Reshaping an antibody against Hfq

The surface this antibody Fv covers on the RNA-binding protein Hfq spans the end of a helix, several strands and the loops beside them. It mixes charged side chains, mostly positive, with prolines and other nonpolar residues.

The target sequence: MSKGQTLQEPFLNALRKERIPVSIYLVNGIKLQGQIDSFDQFVVLLKNTVSQMVYKHAISTIVPSRPVKLAMPEDMQPED

The starting design: VH: QITLKESGPTLVKPTQTLTLTCTFSGFSLSSPGLYASWIRQPPGKALEWLASINAFDFKVYNPSLKSRLTVTKDTSKNQVVLTMTNMDPVDTATYYCARVSRDGFDYWGQGTLVTVSS VL: DIQMTQSPSSLSTSVGDRVTITCRASQDIDDELAWYQQKPGKAPKLLIYDADNLQSGVASRFSGSGSGTDFTFTISSLQPEDVATYFCQQLWDHPYTFGQGTKLEIK

Predicted starting complex, target first:
């Protein structure tokens, strides 16, 4: 049931934390542009001059403007 | 000691296809946090971004040139290849490859001048 | 496409002077702007990222400021080795686009 979200939330969270600009392509072909301000299970809040709530089921593709690196486990980095 | 080096022909005739290779050293094209990119600069003019490719073979092209461009990579050789069809004298430029990180185009090759002339 | 307009197109000033170059984006790009230095016959060198962050190894006399559509690049005290062309670039959306450049010379 939730296996398909194991990459989605780290990916969206990296985009949000790093403030990487994104193009969100909707299933109807419309392109939205901005930065991910927040998200939950159902929506993504996309910010540019204004904020837009975008339902995840309407999204076809999210294209970052720059590369996104998923978080590494802490034991693969210098020990704390 | 990250380096990038462009290679390919320096003279191409109009209508021919240009193929340029960029060889990377000091980092891997398998790294998911990086893009490899091609940029050109006509003599005395602004830089123009052409294309980018990442570790997952995701490709982005400049829309104004998309019909003429193909970017591919060979991860085992740490190389990226740009193909540009139907060359014209206005395409005379220095062609650079570069690495893109979160900060921007942080490492560039030295560039190679490609002249398109009869 | 997002157009980047630089001003001035060329500038001639004296060693020790403050240099200011501006860059305007055709739409809001937040702080997704970089500044590059390019010397004749050389590839561009990244100086400033995200509008105001100095790249590692870059002299502290270089700085950037701004957000939205209006950005400023400053050299606090011009040195002879700073003779170059300077470019801004937006990284907000594809295609990445560059300013036309500002050629900086010493009188």
């Amino acid at each position: 049931m939730s296996k398909g979200q194991t990459l989605q939330e780290p990916f969206l969270n990296a985009l949000r934390k790093e403030r990487i600009p994104v193009s969100i392509y909707l299933v109807n072909g419309i392109k939205l542009q901005g930065q991910i301000d927040s998200f939950d299970q159902f929506v993504v809040l996309l910010k540019n001059t204004v904020s837009q709530m975008v339902y995840k089921h309407a999204i076809s593709t999210i294209v970052p403007s720059r590369p996104v690196k998923l978080a590494m486990p802490e034991d693969m980095q210098p020990e704390d | 000691q990250i380096t990038l080096k462009e290679s390919g022909p320096t003279l191409v005739k109009p209508t021919q296809t240009l193929t340029l290779t960029c060889t990377f050293s000091g980092f891997s094209l398998s790294s998911p946090g990086l893009y490899a990119s091609w940029i050109r600069q006509p003599p005395g003019k602004a830089l123009e971004w052409l294309a980018s490719i990442n570790a997952f073979d995701f490709k982005v092209y400049n829309p104004s040139l998309k019909s003429r461009l193909t970017v591919t990579k060979d991860t085992s050789k740490n190389q990226v290849v740009l193909t540009m069809t139907n060359m014209d004298p206005v395409d005379t430029a220095t062609y650079y490859c570069a690495r893109v990180s979160r900060d921007g185009f942080d490492y560039w090759g030295q560039g190679t001048l490609v002249t398109v002339s009869s | 496409d997002i157009q980047m307009t630089q001003s001035p197109s060329s500038l001639s000033t004296s060693v020790g002077d403050r240099v200011t170059i501006t860059c305007r984006a055709s739409q809001d790009i937040d702080d997704e702007l970089a500044w590059y230095q390019q010397k004749p016959g050389k590839a561009p060198k990244l100086l400033i990222y995200d509008a105001d962050n100095l790249q590692s190894g870059v002299a502290s006399r270089f700085s950037g400021s701004g957000s939205g559509t209006d950005f400023t690049f400053t050299i606090s005290s011009l040195q002879p080795e700073d003779v170059a062309t300077y470019f801004c670039q937006q990284l907000w959306d594809h295609p990445y686009t560059f300013g036309q450049g500002t050629k900086l010379e010493i009188k």

All structures and outcomes here come from computer prediction rather than laboratory measurement. Antibody residues are marked heavy or light and numbered sequentially along each chain. Each variant is built on the running best and compared with it.

What does heavy Arg102→Asp do? The modelled interface deteriorates. The arginine, in CDR-H3, hydrogen-bonds to the backbone of Hfq Glu18 and Arg19 and rests against Ile20. The variant has no reliable predicted pose, but a short, negative aspartate seems unlikely to reproduce those contacts.

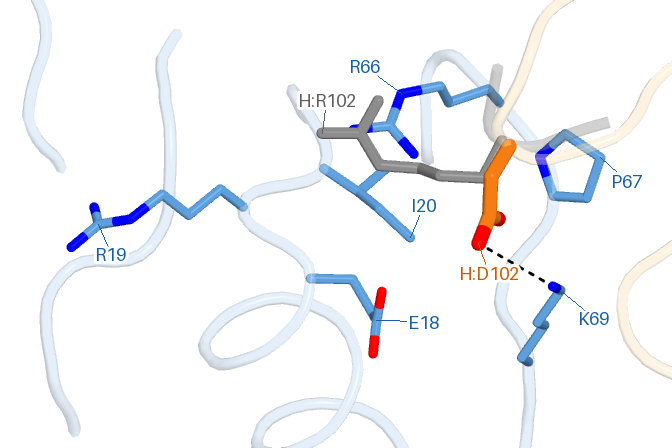
Heavy Arg102→Asp near Hfq Glu18, Arg19 and Ile20, with the old side chain gray, the new one orange and the target blue. Each close-up shows one of several predicted models, with close polar atoms joined by dashes; some don't hold up in repeat predictions, and the text doesn't count them.

How about heavy Arg102→His? The modelled interface deteriorates here too, and the pose is uncertain. Histidine can donate hydrogen bonds, but it probably lacks the reach and steady positive charge that suit arginine to this spot.

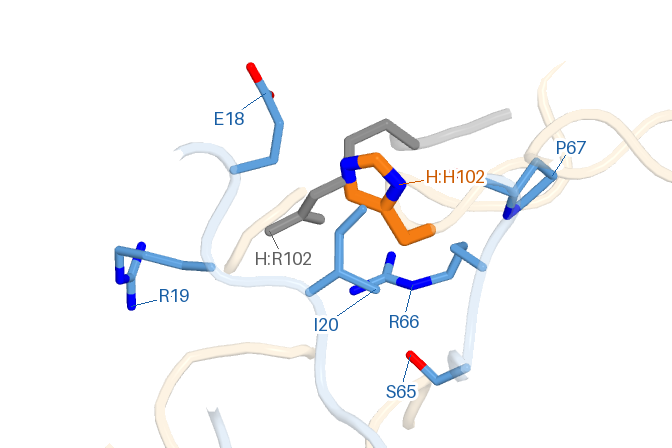
Heavy Arg102→His, overlaid on the earlier pose, near Hfq Glu18, Arg19 and Ile20.

What happens with light Leu91→Asp? The modelled interface deteriorates sharply. This CDR-L3 leucine lies against Hfq Arg66 while its backbone bonds to Ser65. Aspartate might seem a natural partner for arginine, yet no dependable pose emerges, suggesting that nonpolar packing matters more here.

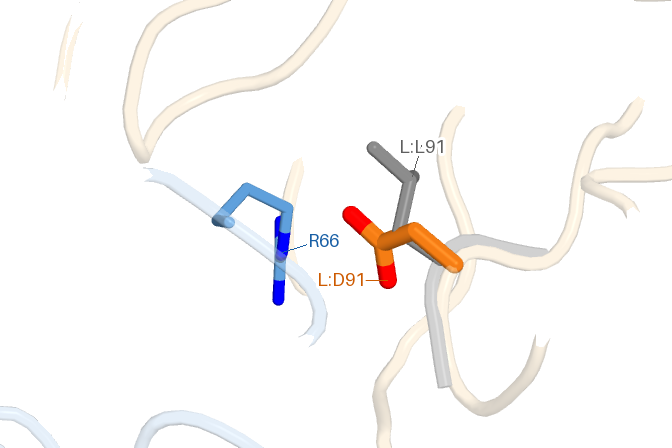
Light Leu91→Asp, overlaid on the earlier pose, beside Hfq Arg66.

What comes of heavy Asn54→Leu? The modelled interface improves, making this the running best. The CDR-H2 asparagine has no lasting target contact, whereas leucine grazes Hfq Val63 and Pro64, nonpolar neighbours that may suit it better. Elsewhere, heavy Arg102 gains a salt bridge to Hfq Glu18 and loses its bond to the Arg19 backbone, while light His94 loses its packing against Hfq Ser65.

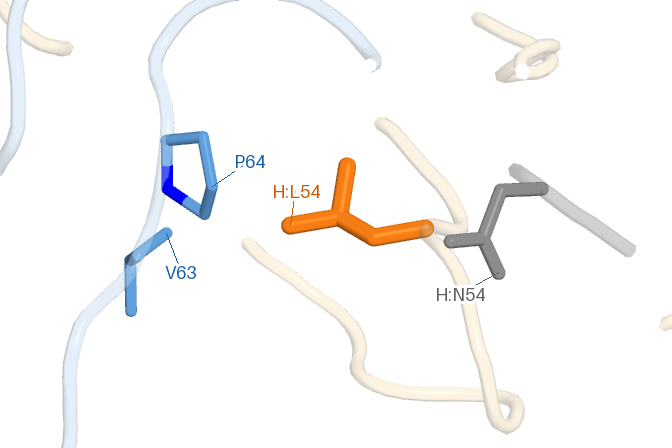
Heavy Asn54→Leu beside Hfq Val63 and Pro64.

How does heavy Tyr35→Met fare? The modelled interface deteriorates badly, leaving no trustworthy pose. The CDR-H1 tyrosine presses against Hfq Arg66 and Pro67 and hydrogen-bonds to the Arg66 backbone. Flexible methionine has neither the flat ring nor the hydroxyl, which may explain the loss.

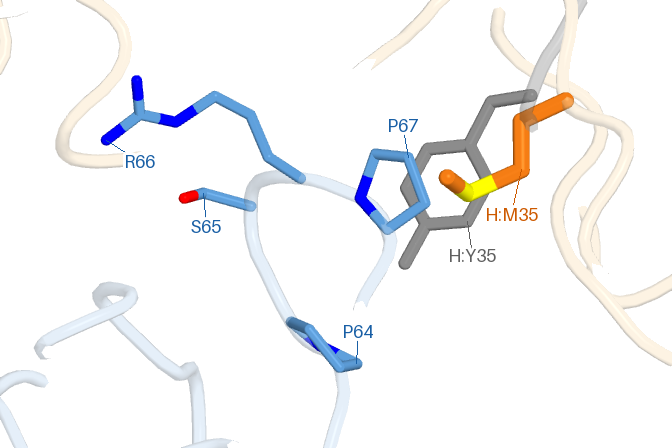
Heavy Tyr35→Met, overlaid on the earlier pose, near Hfq Arg66 and Pro67.

What about heavy Gly33→Asp + heavy Leu34→Trp + light Asn53→Lys? The modelled interface improves, and all three replacements join the running best. Before and after, heavy position 33 skims Hfq Pro67, Val68 and Lys69, heavy 34 skims that same proline, and light 53 has no stable contact. The contacts neither explain the gain nor single out one replacement.

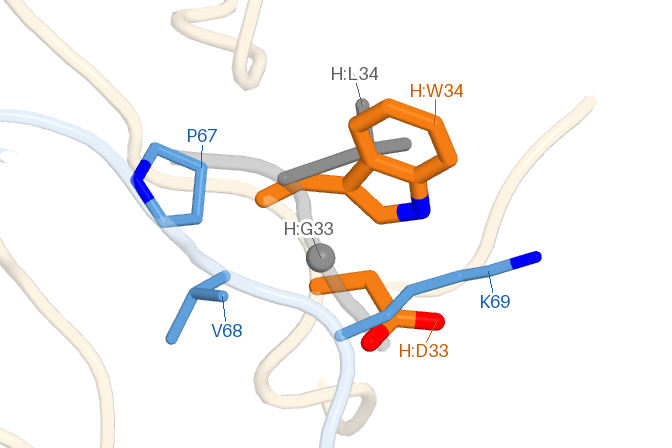
Heavy Gly33→Asp + heavy Leu34→Trp near Hfq Pro67, Val68 and Lys69.

And heavy Asp33→Ile + heavy Asp103→Trp + heavy Gly104→Tyr? The modelled interface deteriorates severely. The original residues only brush the Hfq loop from Arg66 to Lys69, and the variant cannot be placed reliably. Two large rings might crowd CDR-H3, but the three effects cannot be separated.

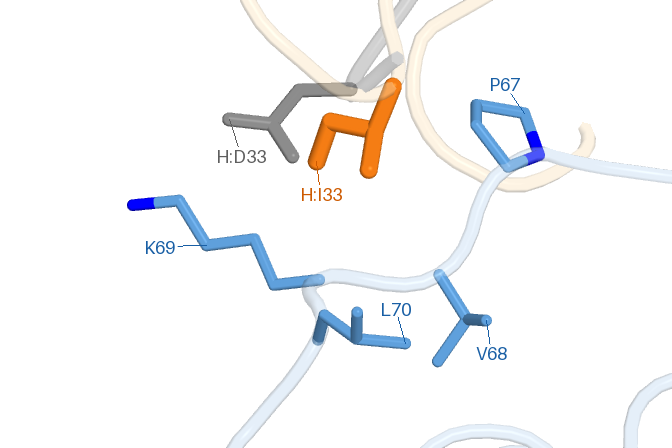
Heavy Asp33→Ile, overlaid on the earlier pose, near Hfq Pro67, Val68 and Lys69.

What follows from heavy Ser101→Met? The modelled interface deteriorates greatly. The small CDR-H3 serine makes only glancing contact with Hfq Arg66 and Pro67. There may be no room for methionine, although without a dependable pose that remains a guess.

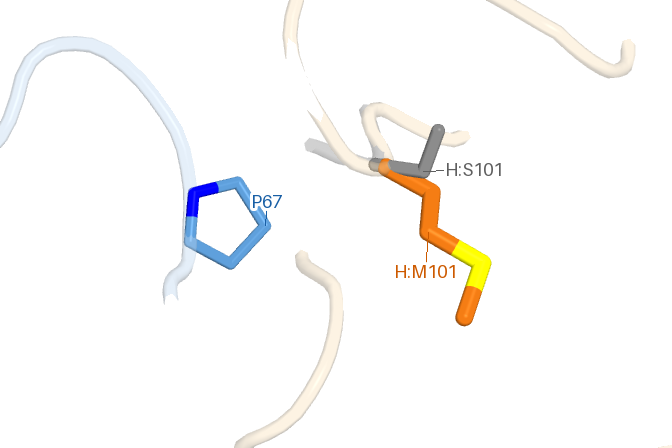
Heavy Ser101→Met, overlaid on the earlier pose, beside Hfq Pro67.

Where does heavy Tyr35→Thr lead? The modelled interface deteriorates. Threonine still meets Hfq Pro67 but gives up both the packing and the hydrogen bond at Arg66, probably because it is too short. Other contacts shift as well: heavy Val100 now reaches Hfq Pro67, for example, while light Asp30 loses its bond to Hfq Gln35.

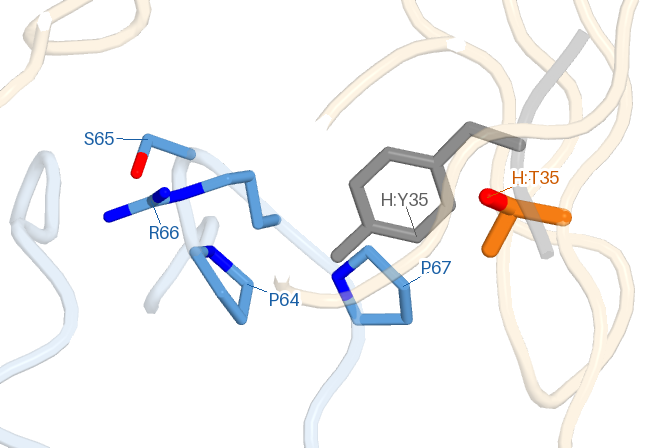
Heavy Tyr35→Thr beside Hfq Arg66 and Pro67.

What is the effect of light Leu91→Asn? With this replacement the modelled interface deteriorates. The backbone bond to Hfq Ser65 survives, but the side chain no longer lies against Arg66. Heavy Val100 and light Glu32 gain some packing, while heavy Arg102 loses hydrogen bonds to Hfq Glu18 and Arg66 and its contact with Ile20. Like aspartate, asparagine appears too polar to stand in for leucine.

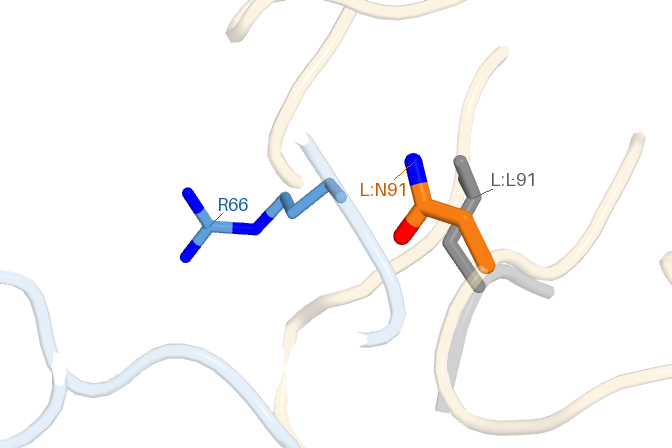
Light Leu91→Asn beside Hfq Arg66.

How does light Glu32→Ala turn out? The modelled interface improves, and the alanine is carried forward. The CDR-L1 glutamate sits against Hfq Pro21 and forms a salt bridge with Arg66, while alanine hardly reaches either. Lost contacts do not explain a gain, though confining glutamate here may cost more than its salt bridge returns.

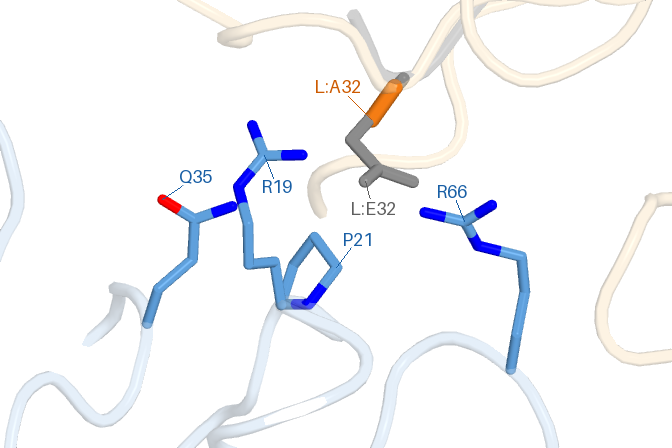
Light Glu32→Ala near Hfq Pro21 and Arg66.

What does heavy Asp33→Tyr bring? The modelled interface holds about level, so the running best keeps aspartate. Both side chains rest against Hfq Lys69, which suggests that this contact does not depend on a negative charge.

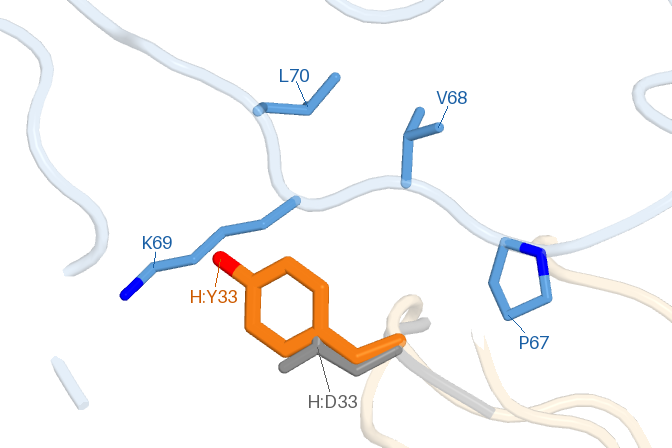
Heavy Asp33→Tyr near Hfq Pro67 and Lys69.

What happens with light Tyr96→Phe? The modelled interface improves, giving a new running best. Without its hydroxyl, this CDR-L3 ring packs against Hfq Ser65 instead of hydrogen-bonding to its backbone. Heavy Tyr35 also loses its bond to the Hfq Arg66 backbone. Burying a hydroxyl means stripping water from it, so simple packing may be the better bargain here.

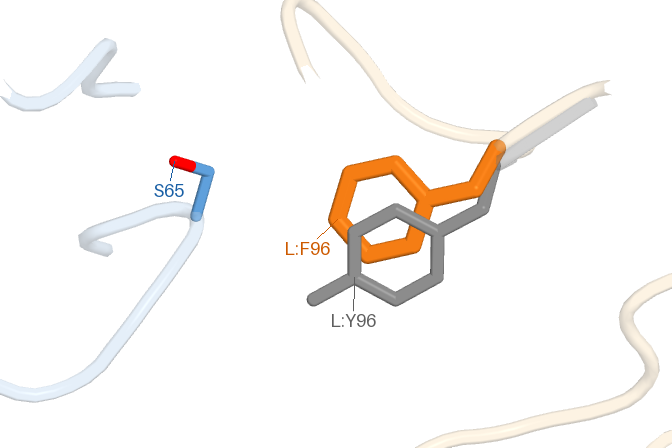
Light Tyr96→Phe beside Hfq Ser65.

How about heavy Tyr35→Arg? The modelled interface deteriorates steeply, and no reliable pose remains. In the running best, tyrosine lies against Hfq Arg66 and Pro67 without a hydrogen bond, so its ring is probably what methionine, threonine and arginine all fail to replace. Arginine may also repel Hfq Arg66.

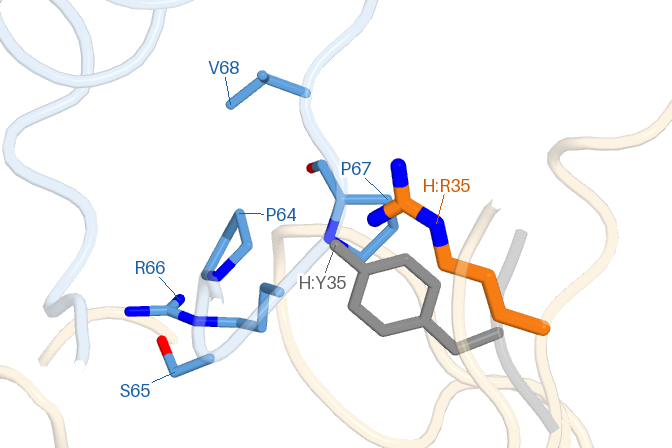
Heavy Tyr35→Arg, overlaid on the earlier pose, near Hfq Arg66 and Pro67.

What comes of heavy Tyr35→Thr + light Asp50→Asn + light Leu91→Ile? The modelled interface deteriorates sharply. Threonine again loses contact with Hfq Arg66, and light position 50, in CDR-L2, trades a salt bridge with that arginine for a hydrogen bond. Isoleucine keeps leucine's contacts, while heavy Arg102 loses its hold on Hfq Ile20 and the Glu18 backbone. Threonine alone is unfavorable in an earlier variant, but each replacement's share here is unknown.

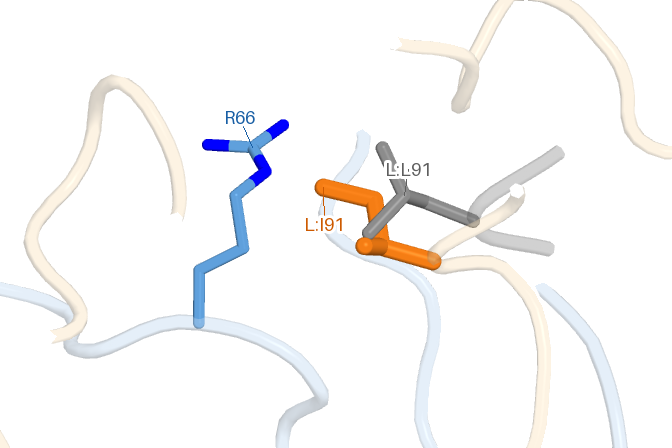
Light Leu91→Ile beside Hfq Arg66.

How does heavy Leu54→Thr fare? The modelled interface is essentially unchanged, and leucine stays. Threonine grazes Hfq Val63 but no longer Pro64. Heavy Tyr35 gains a bond to the Hfq Pro64 backbone as heavy Arg102 loses one to the Hfq Glu18 backbone, changes that may offset each other.

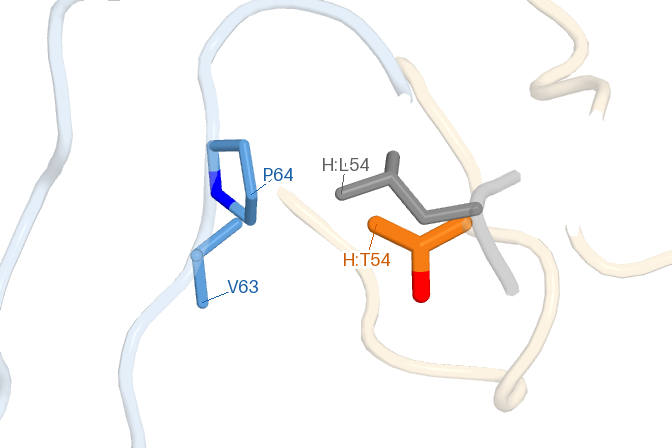
Heavy Leu54→Thr beside Hfq Val63 and Pro64.

What does light Asp93→Asn do? The modelled interface deteriorates greatly. This CDR-L3 position still touches Hfq Gln33 but loses its salt bridge with Lys31, and neighbouring light Trp92 loses contact with Hfq Gly34. Since aspartate and asparagine are nearly the same shape, the missing charge is the likely cause.

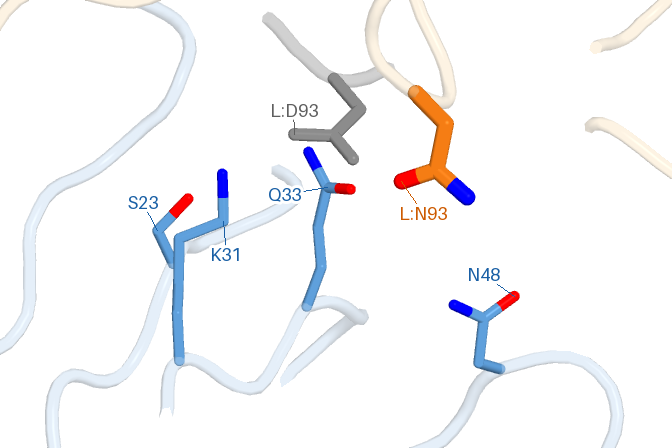
Light Asp93→Asn near Hfq Lys31 and Gln33.

The best design overall carries heavy Gly33→Asp + heavy Leu34→Trp + heavy Asn54→Leu + light Glu32→Ala + light Asn53→Lys + light Tyr96→Phe. Its modelled interface improves greatly on the start and is predicted with confidence.

Its sequence: VH: QITLKESGPTLVKPTQTLTLTCTFSGFSLSSPDWYASWIRQPPGKALEWLASILAFDFKVYNPSLKSRLTVTKDTSKNQVVLTMTNMDPVDTATYYCARVSRDGFDYWGQGTLVTVSS VL: DIQMTQSPSSLSTSVGDRVTITCRASQDIDDALAWYQQKPGKAPKLLIYDADKLQSGVASRFSGSGSGTDFTFTISSLQPEDVATYFCQQLWDHPFTFGQGTKLEIK

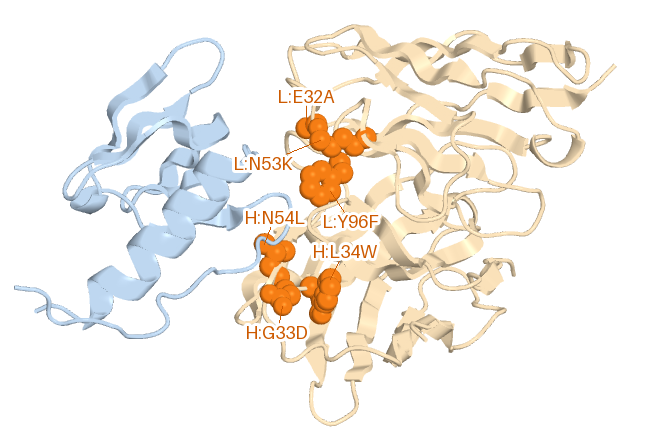
The whole final complex, with Hfq pale blue, the antibody pale orange and side chains that differ from the start as orange spheres.

For this face of Hfq, the predictions favor close packing around the target's Ser65, Arg66 and Pro67: an aromatic ring at heavy 35, nonpolar leucine at light 91 and phenylalanine at light 96. They also favor arginine at heavy 102, reaching Hfq Glu18, and aspartate at light 93, paired with Hfq Lys31. Other contacts are never tested alone: light Asp30 and Asp31 pair with Hfq Arg19, light Asp50 pairs with Hfq Arg66, light Trp92 covers Hfq Pro21 and Gln33 through Gln35, and heavy Phe58 covers Hfq Thr61 and Val63.

Where contact is lighter, the predictions prefer alanine to glutamate at light 32, and accept leucine or threonine at heavy 54 and aspartate or tyrosine at heavy 33. They argue against removing the ring at heavy 35, making light 91 polar, giving up the charge at heavy 102 or light 93, and probably adding bulk next to heavy Arg102.